The target is a probable nicotinate-nucleotide adenylyltransferase from Pseudomonadota.

Target sequence: MKIGILGGTFDPPHIGHLNISLEAIKKFQLNKVIWLITKKNPLKKKNSMDDVFHRIKLCNEFVKKNKNIIKIQYTEEKTGSNFLFDNIGYIIKKSVNHNYYFIMGADSFVKFNQWKKYNEILNKLSIIVINRPEFSIKSLNSIAAKKLEKYKSLNLVSKDKQHRWYFLSTKGMNVSSSKIKKTVNAN

Starting minibinder: QTEEEIKKDGREFMEIIKEYIEEIDEDDEEDVKEFKINSIFNYAFVLAKYLIKNGQEELLKELIKMLS

In silico complex, binder last:
């Protein structure tokens, strides 16, 4: 199968997460997308299974119409690591007979060079960068974009076994978990 | 959270897992079945930890039986 992995706090999940996932599914004909719950929200100092439980429950309710395609996972308890590199590695090692794609927004790609072993992630899977209107130029001129330039592809069909990164231009929604929580907290 | 809210949330999560168990099709390819089973155990692990932490022994027994 073709499997996308979208990392995030999902606290709360929002339409931006869903739109990024649906665009990646459409363009790459993904069979499944994993929403991978990552490290705790900086605004919440909870590192408990109660917090993860409620985030998974919220995500599952949010993606109810897509439940056959979008599944929620949390692997940090099993890996002992909150780094995406380690948790993506765990998912791939547990089931090696799939083609994996890491899905990320352009906003995350701007700072991708700060991630643990970012320059080694293409040894594990391809990367789908979904455009965010405010981040197109910044993401394409980022340190990661320059470092990984030789692995960039404009063609969505791979001609070899080399993992590539792809930049998808879409009409993004300017909505994030921080923006949603800021509005809720103000009320 | 009240005891009643904890039980309700636990039962709702239990129903999610039950739905994913029912999604397993014997005619699915082996890699598809493996993915579905791995997803179920990922959900079940999270629910079990929640139930243990919150003293929900009855629901935990039901979860274990459902996965047997």
């Amino acid at each position: 199968m073709k499997i996308g992995i979208l990392g995030g706090t999902f606290d709360p999940p929002h339409i931006g997460h869903l739109n990024i996932s649906l665009e990646a599914i459409k363009k790459f004909q993904l069979n499944k997308v994993i929403w991978l719950i990552t490290k705790k929200n900086p605004l919440k100092k909870k590192n408990s299974m109660d917090d993860v439980f409620h985030r998974i429950k919220l995500c599952n309710e949010f993606v109810k119409k897509n439940k056959n395609i979008i599944k929620i996972q949390y692997t940090e308890e099993k890996t002992g690591s909150n780094f995406l590199f380690d948790n993506i590695g765990y998912i791939i090692k547990k089931s090696v007979n799939h083609n994996y794609y890491f899905i990320m927004g352009a906003d995350s790609f701007v700072k991708f060079n700060q991630w643990k072993k970012y320059n080694e992630i293409l040894n594990k899977l391809s990367i789908i960068v979904i455009n965010r209107p405010e981040f197109s130029i910044k993401s394409l001129n980022s340190i990661a974009a320059k470092k990984l330039e030789k692995y960039k592809s404009l063609n969505l069909v791979s001609k070899d076994k080399q993992h590539r990164w792809y930049f998808l231009s879409t009409k993004g929604m300017n909505v994030s978990s921080s923006k949603i929580k800021k509005t809720v907290n103000a009320n | 959270q009240t005891e009643e809210e904890i039980k309700k949330d636990g039962r709702e999560f239990m129903e999610i897992i039950k739905e994913y168990i029912e999604e397993i099709d014997e005619d699915d390819e082996e890699d598809v079945k493996e993915f579905k089973i791995n997803s179920i155990f990922n959900y079940a692990f999270v629910l079990a930890k929640y139930l243990i932490k919150n003293g929900q022994e009855e629901l935990l027994k039901e979860l274990i039986k459902m996965l047997s």

Every structure and change in binding described here is a computer prediction, not a measurement.

## N38Q and K49R

Binder N38 grazes target K94 and S95, while binder K49 rests against target M49 and forms a salt bridge with E77. Is the N38Q, K49R mutant better, worse or tied with the start? Far worse, by prediction.

R49 keeps the bridge but leaves M49, Q38 only brushes the target, and binder Y20, D31 and F35 lose some packing. Either mutation could be responsible. The start remains our working design.

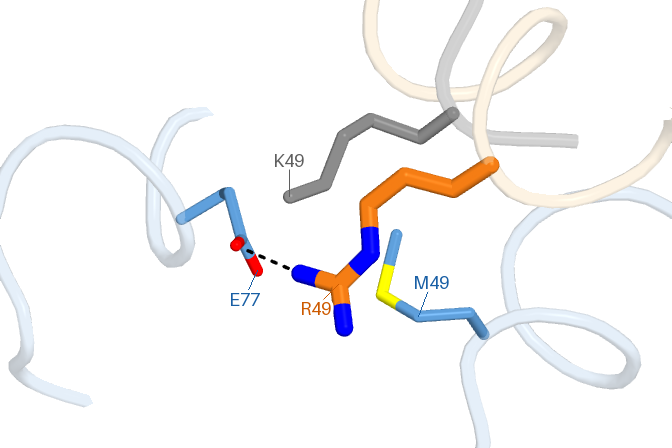
K49R beside target M49 and E77, with the old side chain gray, the new one orange and target residues blue. In every panel, a dashed line is a polar contact in that particular model; only those that persist from model to model count as bonds in the text.

## E19D and N42W

Binder E19 pairs with target K67; binder N42 lies against target Q73 and hydrogen-bonds to the Y74 backbone. Do E19D and N42W together favor or disfavor complex formation? They are predicted to disfavor it strongly.

No reliable bound structure emerges. Tryptophan may be too bulky so near the target backbone, but we cannot separate its effect from that of E19D.

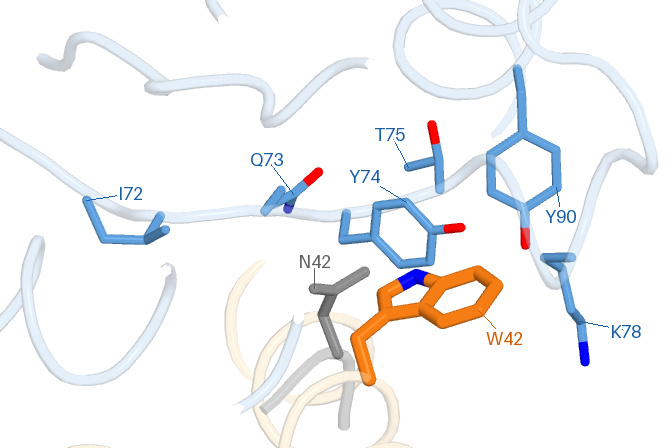
N42W with target Q73, Y74 and their neighbors.

## N42G

N42G alone removes the binder side chain that meets target Q73 and Y74. How does this mutant stack up against the working design? Far behind in predicted binding.

Again the binder cannot be placed with confidence. Glycine offers no side-chain hydrogen bond and tends to destabilize helices, and both may matter here.

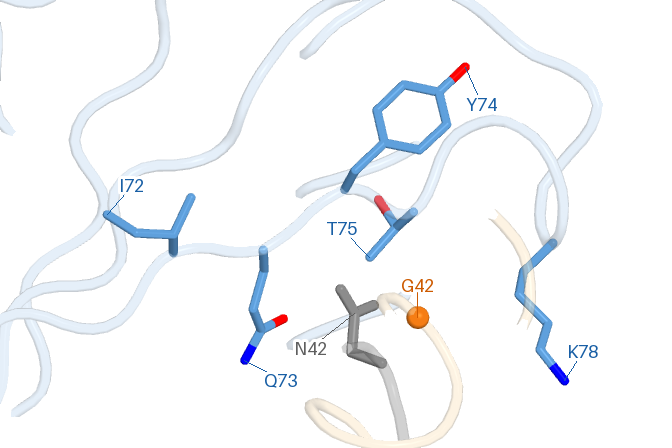
N42G with target I72, Q73, Y74, T75 and K78.

## S39A

Binder S39 lightly touches target K71 and Q73. What happens to binding with S39A? It is predicted to weaken.

Alanine retains only a faint contact with Q73. The hydroxyl may suit these polar surroundings, though such light contacts hardly explain the loss.

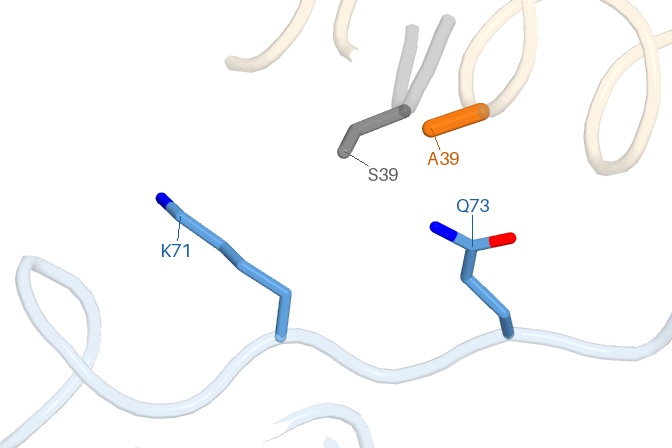
S39A with target K71 and Q73.

## N38E

N38E puts a charge where binder N38 skims target K94 and S95. Would you call it better, worse or a tie? The prediction is worse.

E38 forms salt bridges with target K78 and K94 and a hydrogen bond to Y90. Elsewhere, despite added packing on target K57, binder E19 loses its salt bridge and Y20 and D31 lose packing. Those losses, or the cost of stripping water from the charges, may outweigh the gains.

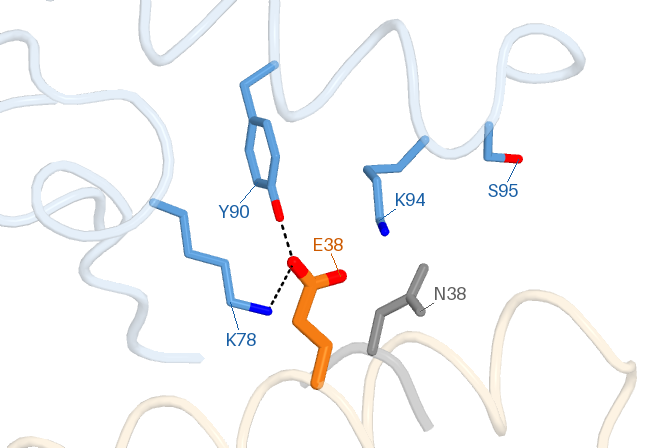
N38E with target K78, Y90, K94 and S95.

## D31H

Binder D31 hydrogen-bonds to the backbone of target M1 and leans on H98. Is complex formation favored or disfavored by D31H? Disfavored, as modelled.

Histidine contacts target N97 and H98 but gives up M1, and binder N54 loses its bond to target D50. A small acid may better suit the target's amino terminus.

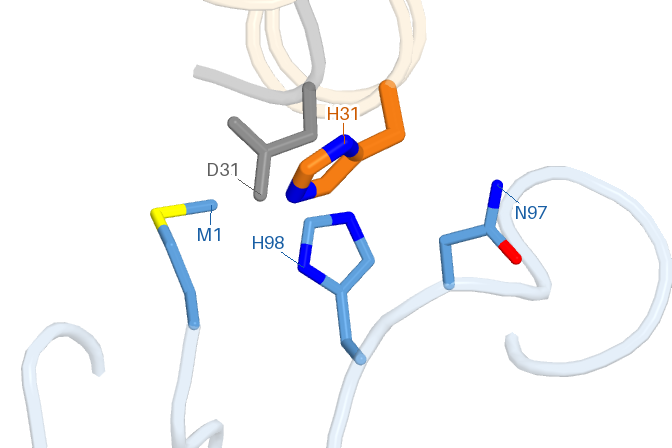
D31H with target M1, N97 and H98.

## E23D

Binder E23 forms a salt bridge with target K71. Where does E23D stand against the working design? Roughly level in computed binding.

The shorter acid loses the bridge and just reaches target N68, while contacts elsewhere come and go. The bridge seems to contribute little, or its loss is offset. We still carry the starting sequence.

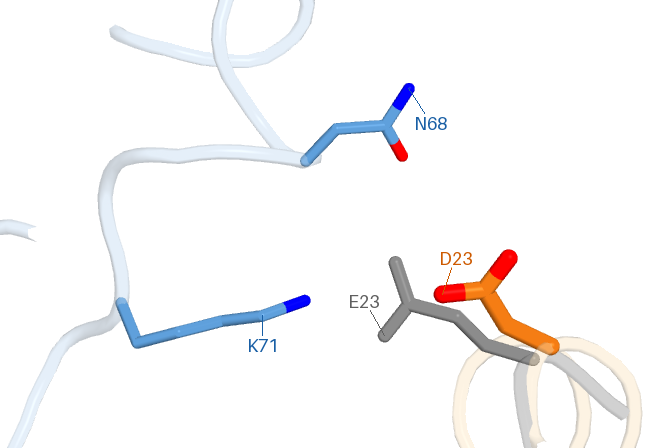
E23D with target N68 and K71.

## N54H

Binder N54, on the second helix, hydrogen-bonds to target D50. What does N54H do to binding? It is predicted to improve it, and this mutant becomes the working design.

Histidine keeps the hydrogen bond and also packs against D50. The ring probably helps by adding contact surface while preserving the polar interaction.

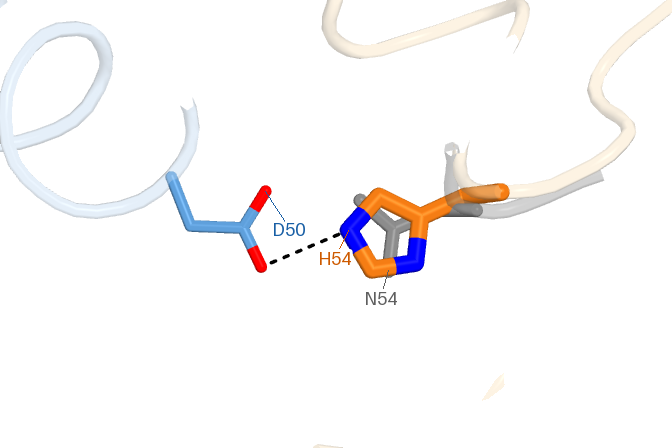
N54H with target D50.

## Y43N

Binder Y43 packs against target I56 and I72 and hydrogen-bonds to the I72 backbone. Is Y43N better, worse or a tie? Better, by prediction, so it joins N54H in the working design.

Asparagine gives up the packing but keeps the backbone bond, and binder E12 and I16 gain contact with target K57. Perhaps the bond is what counts, and a smaller side chain lets the first helix settle closer.

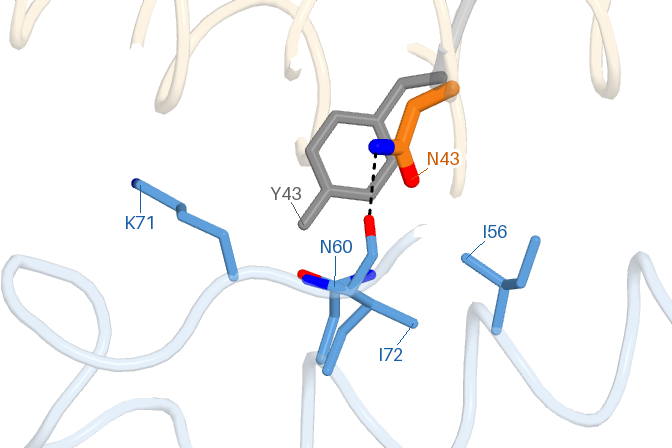
Y43N with target I56, N60, K71 and I72.

## S39A after Y43N

Binder S39 now rests against target K71. Does S39A favor or disfavor the complex here? Neither; predicted binding is about the same, and serine stays.

Alanine makes the same contact, which apparently needs no hydroxyl. The effect of a mutation can depend on the sequence around it.

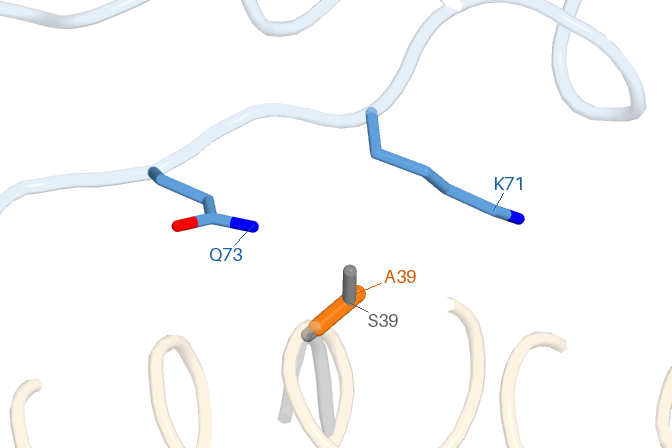
S39A beside target K71 and Q73.

## F35V

Binder F35 nestles among target M1, I3, K32, I34 and K71. How does F35V compare with the working design? It falls far behind in predicted binding.

Valine loses all those partners and packs only against target H98. It is probably too short to fill a patch made of hydrophobic side chains and the carbon stems of lysines.

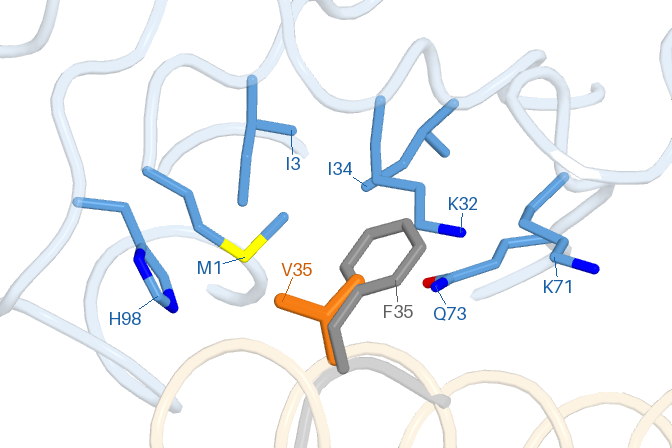
F35V with target M1, I3, K32, I34, K71, Q73 and H98.

## E19R

E19R reverses the binder charge that pairs with target K67. What happens to binding? Very little, according to the prediction, so E19 stays.

Arginine finds a new partner in target E61 but also approaches the positive K64. Trading one salt bridge for another plausibly leaves little net change.

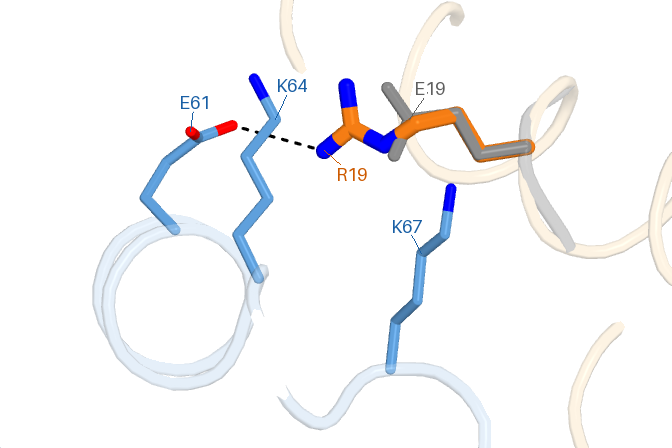
E19R with target E61, K64 and K67.

## F35I

F35I places isoleucine where the binder's ring meets target M1, I3, K32, I34 and K71. Better, worse or a tie? Worse in modelled binding.

Isoleucine only skims the patch, and binder Y20 and D31 lose contacts too. The penalty is smaller than with valine, suggesting that reach and shape matter beyond hydrophobicity alone.

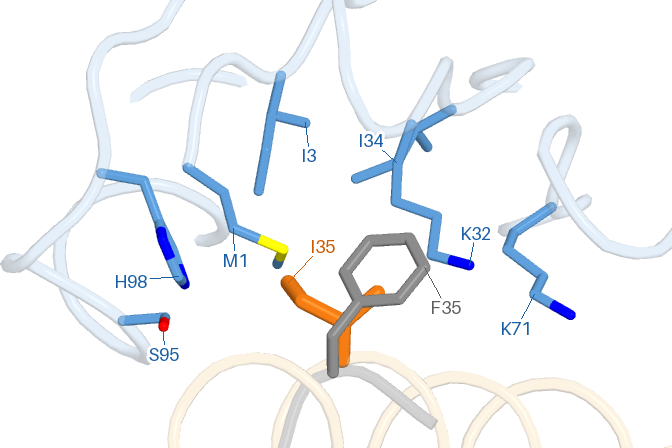
F35I with target M1, I3, K32, I34 and nearby residues.

## E23D revisited

Binder E23 still pairs with target K71. Is complex formation now favored or disfavored by E23D? Neither, as computed, and glutamate is retained.

This time aspartate preserves the salt bridge. A tie both with and without that bridge suggests that it is a minor contributor.

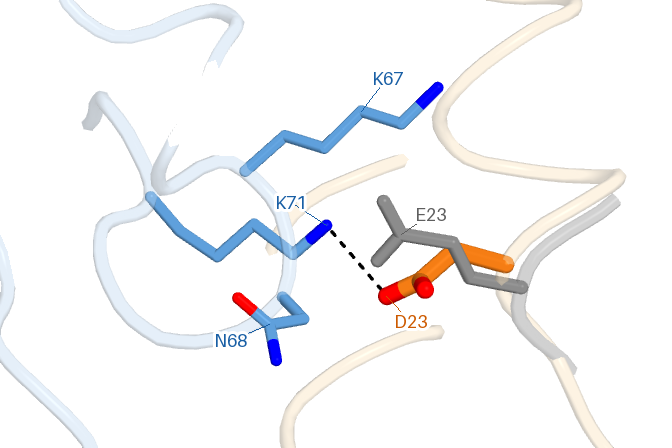
E23D with target K67, N68 and K71.

## F13M and N42S

Binder F13 presses on target F53, I56 and K57, while binder N42 meets target Q73 and the Y74 backbone. How does the F13M, N42S mutant stack up against the working design? Ahead in predicted binding, and both mutations are carried forward.

Each new residue keeps the old partners. Binder Y50 gains packing on target H54, while binder I16 and D31 lose contacts. Flexible methionine may fit more easily, or serine may make the backbone bond with less crowding; neither can be credited alone.

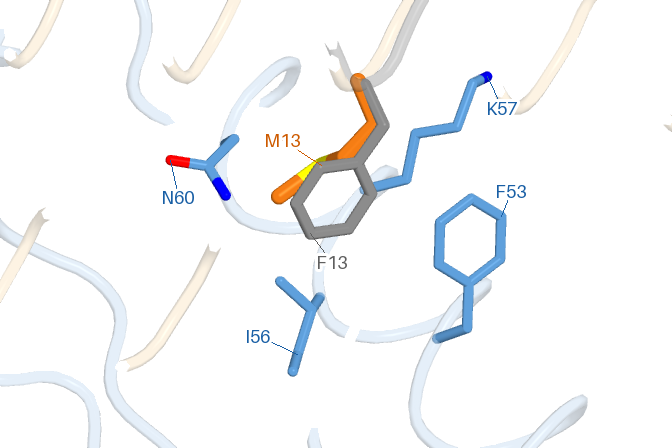
F13M with target F53, I56, K57 and N60.

## D25K and S39A

Binder D25 sits in a loop without lasting target contact, and binder S39 now hydrogen-bonds to target Q73. What happens if we make both D25K and S39A? Predicted binding is roughly unchanged, and neither is kept.

K25 also finds no steady partner, and A39 trades the hydrogen bond for packing on target K71. Binder Y20 loses a bond to the target backbone, while binder E23 gains a salt bridge with target K67. These changes may cancel.

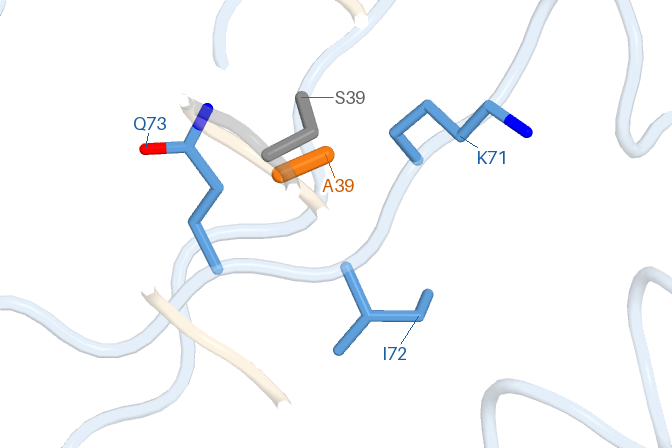
S39A with target K71, I72 and Q73.

## D9A

Binder D9 packs against target F53 and K57, with a salt bridge to K57 and a hydrogen bond to target H54. Is D9A better, worse or a tie? A predicted tie, so D9 stays.

Alanine keeps the packing and loses both polar interactions, which may be worth little more than contact with water.

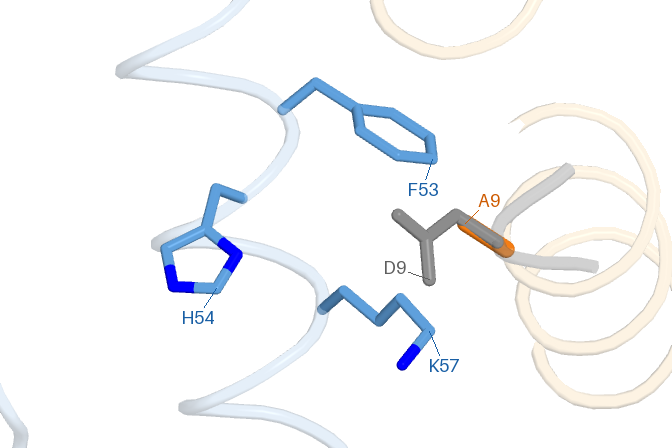
D9A with target F53, H54 and K57.

## D9I

D9I puts a larger hydrophobic group where binder D9 meets target F53, H54 and K57. Does that favor or disfavor the complex? Neither, by prediction, and the working design stands.

Isoleucine packs against each of them without polar bonds. The position appears tolerant, perhaps because every side chain tried keeps the packing on F53 and K57.

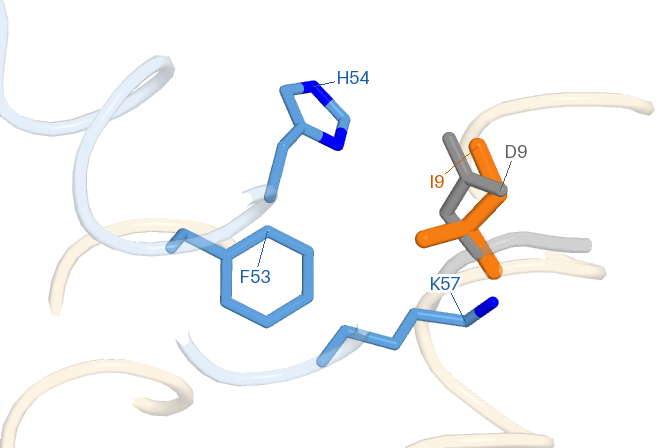
D9I with target F53, H54 and K57.

## What this target wants

The best design carries F13M, N42S, Y43N and N54H. It has a confidently modelled interface and is predicted to bind far better than the start.

Final sequence: QTEEEIKKDGREMMEIIKEYIEEIDEDDEEDVKEFKINSIFSNAFVLAKYLIKHGQEELLKELIKMLS

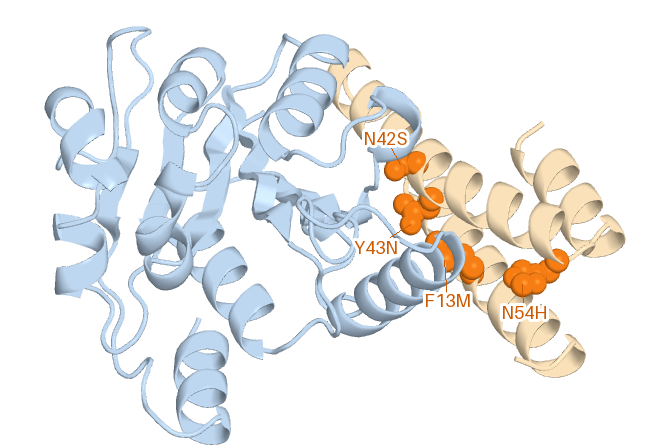
The final complex, with the target pale blue, the binder pale orange and side chains changed from the start as orange spheres.

The predictions favor a large aromatic side chain at binder position 35, covering the patch around target M1, I3 and I34. They favor compact polar residues at 42 and 43, bonding to the backbone of target Y74 and I72, and histidine at 54 against target D50. Binder M13, V46, L47 and Y50 supply hydrophobic cover for target F53, although of these only position 13 is varied here.

The salt bridges from binder positions 9, 19 and 23 appear negotiable, and new ones from E38 do not deliver a better design. The predictions argue against valine or isoleucine at 35, glycine at 42 and histidine at 31, as well as the pairs N38Q with K49R and E19D with N42W. Serine is the safer choice at 39, where alanine at best ties.